# Mutating a nanobody against a Hint domain protein

The starting design was a 116-residue nanobody (VHH) set against a Hint domain-containing protein from a Deltaproteobacteria bacterium. All structures and outcomes here were computed, and none was tested experimentally.

Target sequence: MTTFARPPFAVARGTRRCMTGCLSGDSLIETVDGPLAIASLVGKSMPVLTRLPQHRIGFRLMTKTACAATGVPVVQVTFDNGQAVVVDRSHVFYAHGMVERPVESLRIDELLDTSFHFPAGYEFGRMDGSTEISAGGLRVQAIADAGTADVFTGIVNETGCYFATAGVLCKA

Starting nanobody: EVQLVESGGGQVETGGSLRLSCQASGSTSSIYMMAWFRQRPGKEREFVATIVVKDGETTYGSSVKGRFTISRDNAKSTVYLQMNSLKPEDTAVYYCYADKDGRESWGQGTQVTVSS

Numbering runs sequentially along each chain, not by an antibody scheme.

In CDR1, Tyr32 lay against target Arg60 and hydrogen-bonded to the backbone of target Leu61, while Met33 touched target Val32, Pro47 and Phe59. Framework Phe47 met target Val32 and Asp33. In CDR2, Thr50, Glu57 and Thr59 covered target Ser45 to Pro47 and Leu61. In CDR3, Asp99 hydrogen-bonded to the backbone of target Phe59, Arg103 sat near the like-charged target Arg56, and Glu104 touched target Pro119.

Each design was made from, and compared with, the best one so far, called the template.

## Glu57Met/Gly102Ala

With Glu57Met/Gly102Ala, predicted binding deteriorated relative to the template. Glu57 had hydrogen-bonded to target Ser45 and touched Leu61, while Gly102 had grazed target Leu52 and Arg56 to Gly58. The mutant could not be placed reliably, leaving the responsible mutation unknown.

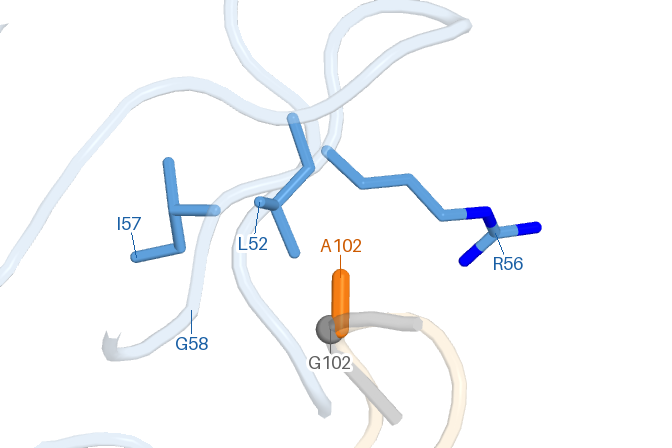
Gly102Ala beside target Leu52, Arg56, Ile57 and Gly58, with the old side chain gray, the new one orange and target residues blue. Only one of the repeated predictions is pictured each time, with dashes for its possible hydrogen bonds; a bond that most other predictions lack is treated as absent in the text.

## Asp99Asn/Asp101Ser

Making Asp99Asn/Asp101Ser sent predicted binding down. Asp99 had bonded to the backbone of target Phe59, whereas Asp101 only brushed target Leu52 and Arg56. No dependable pose emerged. Removing two negative charges near the target's arginines may have weakened the attraction.

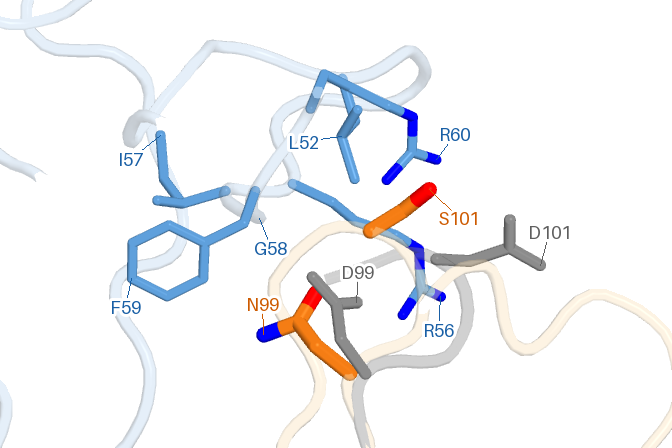
Asp99Asn/Asp101Ser overlaid on the template's pose, near target Arg56, Phe59 and Arg60.

## Glu104Phe

Predicted affinity after Glu104Phe turned out much higher. The glutamate had touched only target Pro119, whereas the phenylalanine lay against target Ile57, Gly58 and Met127. An aromatic ring probably suited this largely nonpolar surface better than a charge that is costly to bury.

This design became the template. In it, Asp99 also formed a salt bridge with target Arg60, and Tyr32 also reached target Asn157 and Glu158.

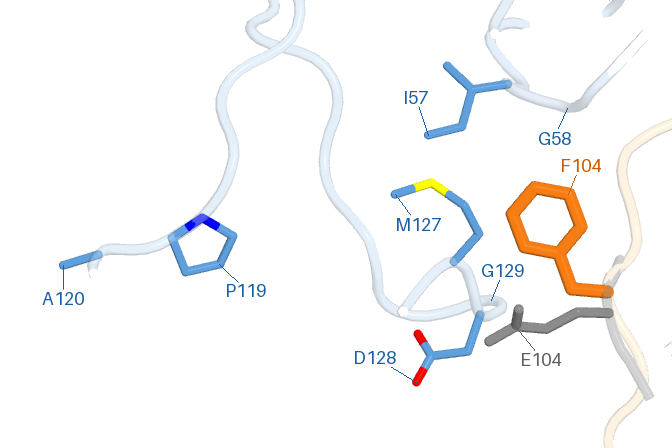
Glu104Phe with target Ile57, Gly58, Pro119 and Met127.

## Tyr32Leu

Tyr32Leu likely made the nanobody a far looser binder, as modelled. The tyrosine had rested against target Arg60 and Glu158 and hydrogen-bonded to Asn157 and the Leu61 backbone. With leucine, the pose became uncertain. Lacking both ring and hydroxyl, it presumably could not replace that mix of contacts.

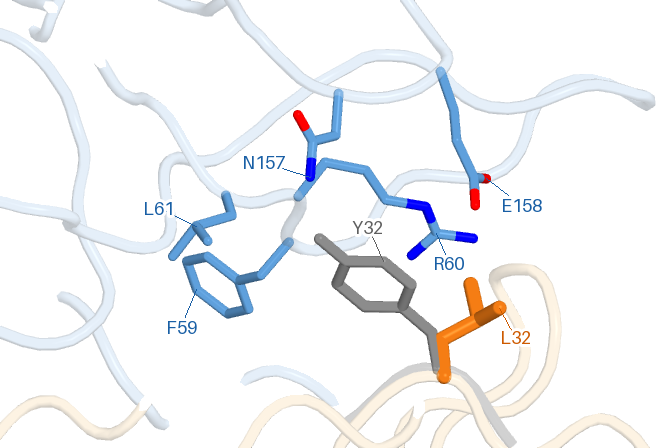
Tyr32Leu overlaid on the template's pose, near target Arg60, Leu61, Asn157 and Glu158.

## Tyr32Phe/Phe104Ala

The computed verdict on Tyr32Phe/Phe104Ala was greatly reduced binding. Position 32 kept its ring but lost its hydroxyl, and position 104 lost the ring that had covered target Ile57, Gly58 and Met127. No convincing complex was found. Either loss could have been enough, so the hydroxyl's own value remained open.

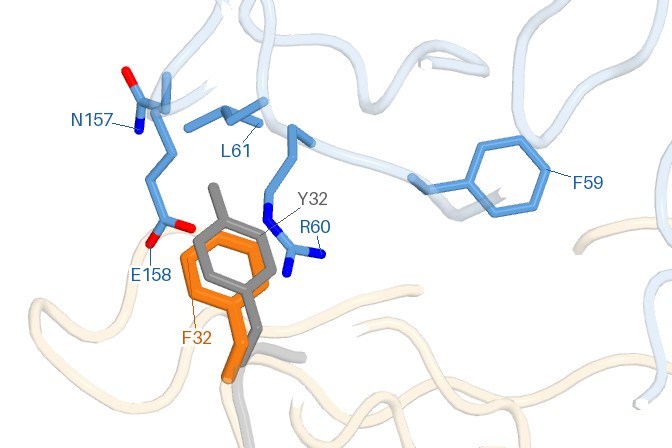
Tyr32Phe overlaid on the template's pose, near target Arg60, Leu61 and Asn157.

## Val52Ile/Asp99Thr

For Val52Ile/Asp99Thr, predicted binding deteriorated sharply. Val52 in CDR2 had touched target Leu61, and Asp99 had engaged target Phe59 and Arg60. The mutant's placement was unreliable. Neutral threonine cannot form a salt bridge, which offered one explanation, although the larger isoleucine may also have crowded the interface.

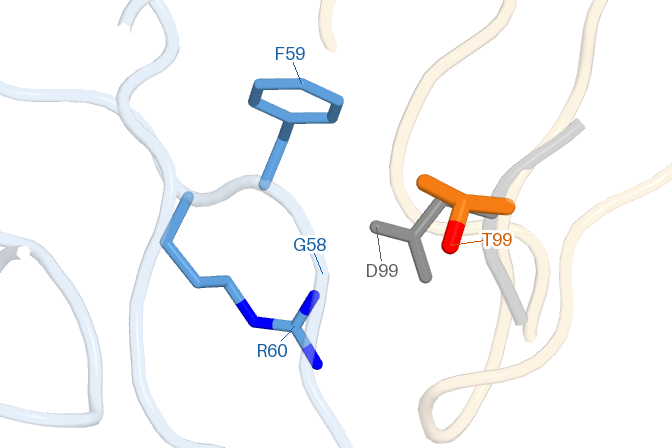
Asp99Thr with target Gly58, Phe59 and Arg60.

## Asp101Glu/Gly102Asn

When Asp101Glu/Gly102Asn was introduced, predicted binding fell steeply. Both CDR3 positions had only skimmed the target. Now Glu101 formed a salt bridge with target Arg56, and Asn102 leaned on the same arginine. These added contacts did not explain the result, though the loop may have needed the backbone freedom of glycine.

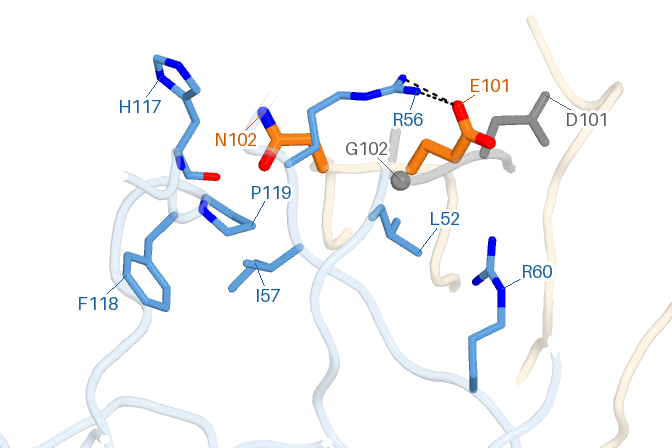
Asp101Glu/Gly102Asn with target Leu52, Arg56, Ile57 and Arg60.

## Asp99Ile

Computed affinity following Asp99Ile was much lower. The aspartate's bonds to target Arg60 and the Phe59 backbone gave way to an uncertain pose. Because this mutation stood alone, the loss belonged to position 99, where a hydrocarbon side chain probably left charged and polar target groups without a partner.

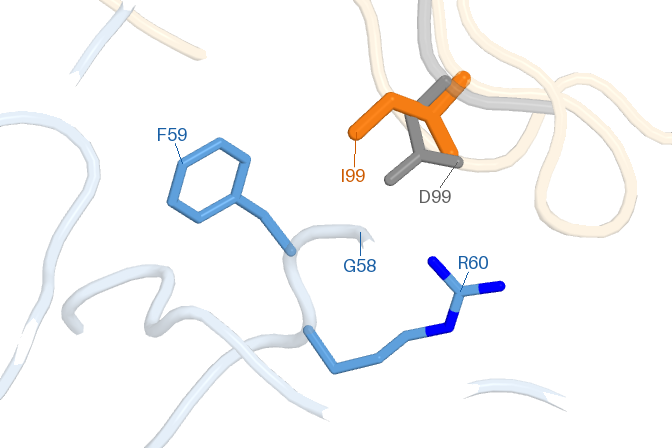
Asp99Ile overlaid on the template's pose, near target Gly58, Phe59 and Arg60.

## Tyr32Ile/Asp101Gly

Tyr32Ile/Asp101Gly was predicted to give a much looser binder. It removed the tyrosine that had spanned target Arg60, Leu61, Asn157 and Glu158, along with a peripheral aspartate, and yielded no trustworthy pose. By analogy with Tyr32Leu, the aliphatic replacement was the likelier cause.

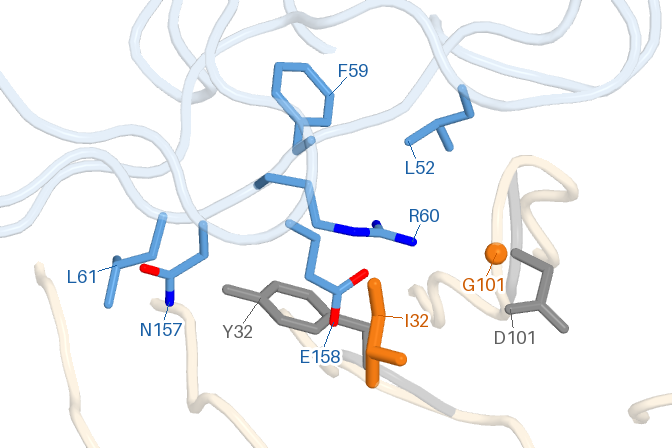
Tyr32Ile/Asp101Gly overlaid on the template's pose, near target Leu52, Arg60, Leu61 and Asn157.

## Gly102Pro/Phe104Leu

For Gly102Pro/Phe104Leu, the prediction was greatly reduced binding. Pro102 met target Pro119, away from the glycine's former neighbours, and Leu104 kept no lasting contact where phenylalanine had covered target Ile57, Gly58 and Met127. Proline may have reshaped the loop, or leucine may have offered too little surface.

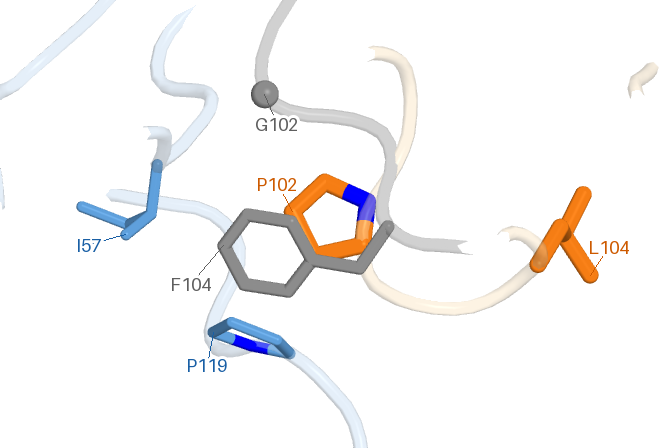
Gly102Pro/Phe104Leu with target Ile57 and Pro119, the template overlaid on the new pose.

## Glu57Arg/Asp101Gln

Under Glu57Arg/Asp101Gln, modelled binding deteriorated badly. Arg57 preserved the hydrogen bond to target Ser45 and the contact with Leu61, and Gln101 remained peripheral, but binder Val52 lost touch with target Leu61. Such modest changes hardly explained the drop. The added positive charge may have been unwelcome near the target's arginines.

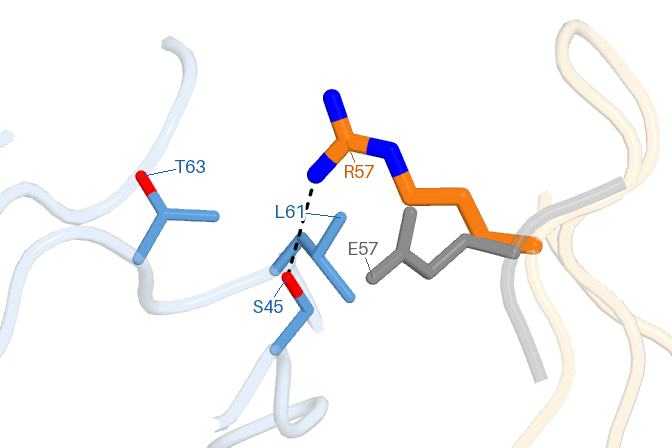
Glu57Arg with target Ser45, Leu61 and Thr63.

## Thr50Ile/Gly102Trp

Introducing Thr50Ile/Gly102Trp drove predicted binding far down. Ile50 touched target Val32 and Pro47, just as threonine had. Trp102 spread over target Leu52, Pro53 and Arg60, while binder Asp99 lost its hydrogen bond to target Phe59. The bulky ring may have gained contacts by pushing the loop out of place.

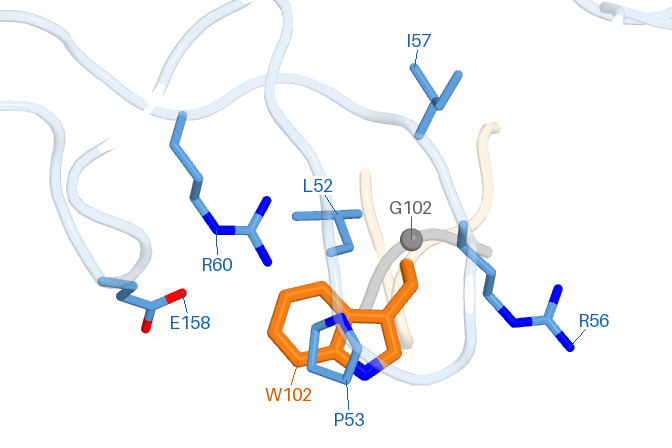
Gly102Trp with target Leu52, Pro53, Arg56 and Arg60.

## Glu57Thr/Asp99Glu

Predicted affinity with Glu57Thr/Asp99Glu came out higher. Thr57 stayed against target Leu61 but gave up the hydrogen bond to Ser45, so that bond appeared dispensable. Glu99 kept both the target Phe59 backbone bond and the Arg60 salt bridge. Its longer reach might have improved their geometry, but the contacts showed no clear source of the gain. Both mutations entered the template.

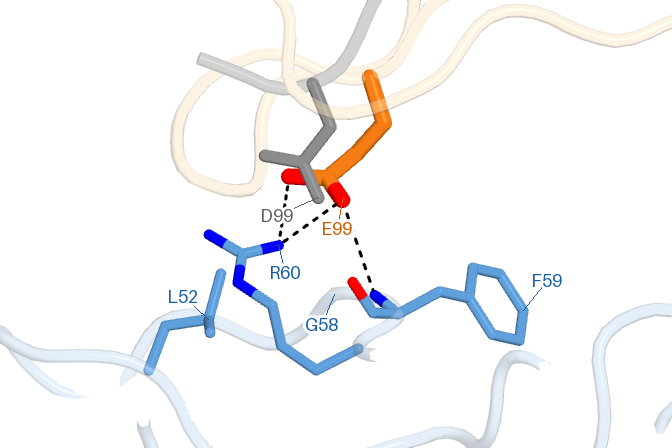
Asp99Glu with target Leu52, Gly58, Phe59 and Arg60.

## Thr50Val/Tyr97Phe

Thr50Val/Tyr97Phe likely made a tighter binder, according to the prediction. Val50 retained the contact with target Pro47. At the base of CDR3, Tyr97 had scarcely reached target Phe59, whereas Phe97 settled against target Phe124. Binder Phe104 and Trp106 gained contacts with target Gly121, although binder Thr59 lost target Pro47.

Each mutation removed a hydroxyl beside nonpolar target residues, plausibly making burial easier. Neither was tested alone, and both were carried forward.

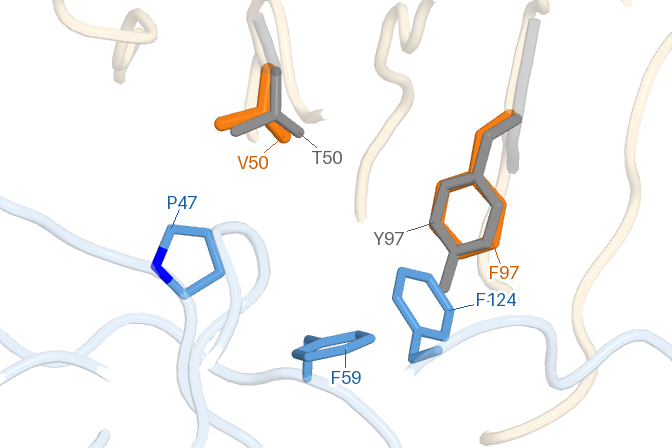
Thr50Val/Tyr97Phe with target Pro47, Phe59 and Phe124.

## Glu99Ile/Phe104Leu

The modelled verdict on Glu99Ile/Phe104Leu was severely reduced binding. In the template, Glu99 engaged target Gly58 to Arg60, and Phe104 now nestled among target Gly58, Phe59, Pro119, Gly121, Tyr122 and Phe124. The mutant had no reliable pose. Isoleucine at 99 had already been unfavorable alone, so leucine's share was unclear.

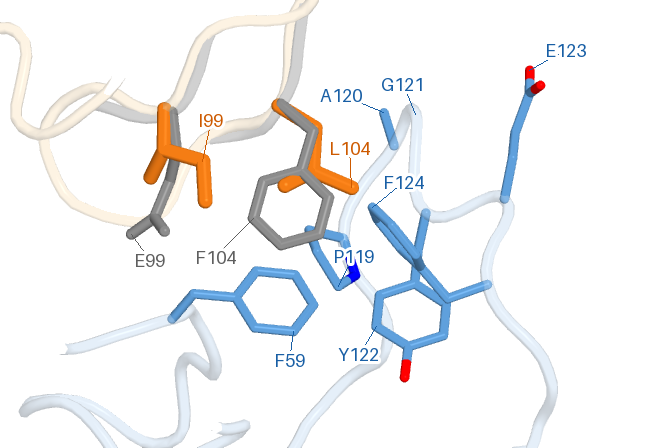
Glu99Ile/Phe104Leu overlaid on the template's pose, near target Phe59, Pro119, Tyr122 and Phe124.

## Glu99Arg/Asp101Gln

With Glu99Arg/Asp101Gln, predicted binding worsened greatly. The salt-bridge partner of target Arg60 became positive, and a marginal acid near target Arg56 became neutral. The nanobody could no longer be positioned with confidence, consistent with charge repulsion.

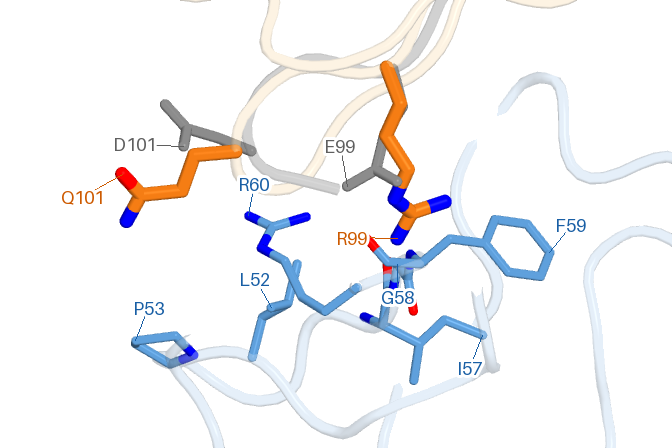
Glu99Arg/Asp101Gln overlaid on the template's pose, near target Leu52, Phe59 and Arg60.

## Met33Ile

When Met33Ile was made, predicted binding stayed about level. Isoleucine kept target Phe59 but lost Pro47. Binder Trp106 gained target Gly125, while binder Arg45 lost a salt bridge to target Glu123 and Phe104 lost target Pro119 and Gly121. Another hydrophobic residue seemed tolerable here, but the template kept Met33.

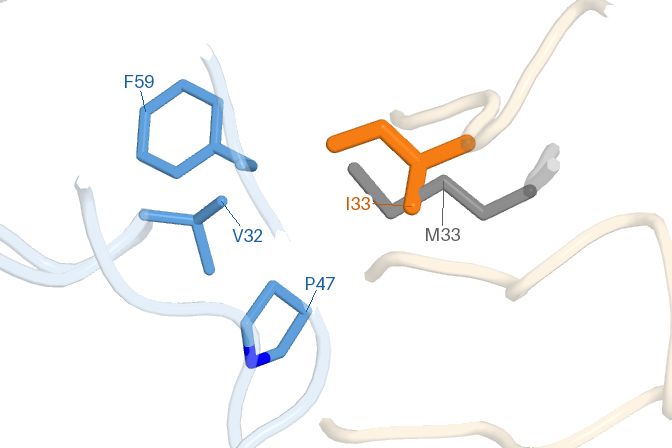
Met33Ile with target Val32, Pro47 and Phe59.

## Tyr32Glu/Glu99Ser

Computed affinity after Tyr32Glu/Glu99Ser proved far lower. Glu32 formed a salt bridge with target Arg60 but lacked the tyrosine's bond to the Leu61 backbone. Ser99 made no persistent contact, and binder Asp101 gained a backbone hydrogen bond to target Arg56. Relocating the salt bridge apparently could not compensate for the lost ring and the bonds to target Phe59 and Leu61.

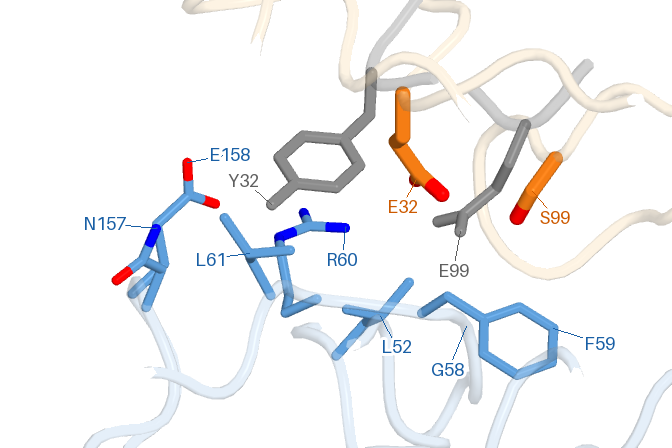
Tyr32Glu/Glu99Ser with target Phe59, Arg60, Leu61 and Glu158.

## The resulting nanobody

The best design carried Thr50Val/Glu57Thr/Tyr97Phe/Asp99Glu/Glu104Phe. It was predicted to bind far better than the start, with a confidently modelled interface.

Final nanobody: EVQLVESGGGQVETGGSLRLSCQASGSTSSIYMMAWFRQRPGKEREFVAVIVVKDGTTTYGSSVKGRFTISRDNAKSTVYLQMNSLKPEDTAVYYCFAEKDGRFSWGQGTQVTVSS

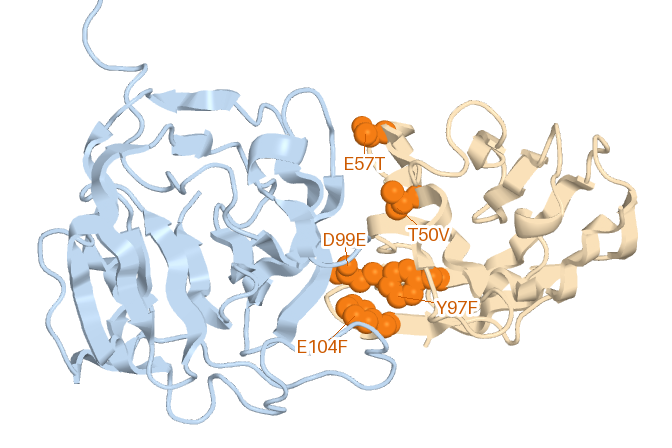
The whole final complex, with the target pale blue, the binder pale orange and side chains that differ from the start as orange spheres.

## What the predictions favored

The predictions favored two anchors on the target strand running from Phe59 to Leu61. One was tyrosine at binder position 32, lying against Arg60 and bonding to the Leu61 backbone. The other was an acid, aspartate or glutamate, at binder position 99, bonding to the Phe59 backbone and pairing with Arg60.

They also favored an aromatic cluster around target Phe124, made of binder Phe104, Phe97 and framework Phe37 and Trp106, with binder Arg45 pairing with target Glu123 alongside. Only Phe104 was shown to help on its own. Elsewhere, methionine or isoleucine suited binder position 33, and the compact binder residues Val50 and Thr57 fitted against target Pro47 and Leu61, respectively.

The predictions argued against replacing binder Tyr32, putting a neutral or positive residue at 99, or shrinking Phe104. Every design that replaced Asp101 or Gly102 also fared worse, even when it added contacts, though each carried a second mutation.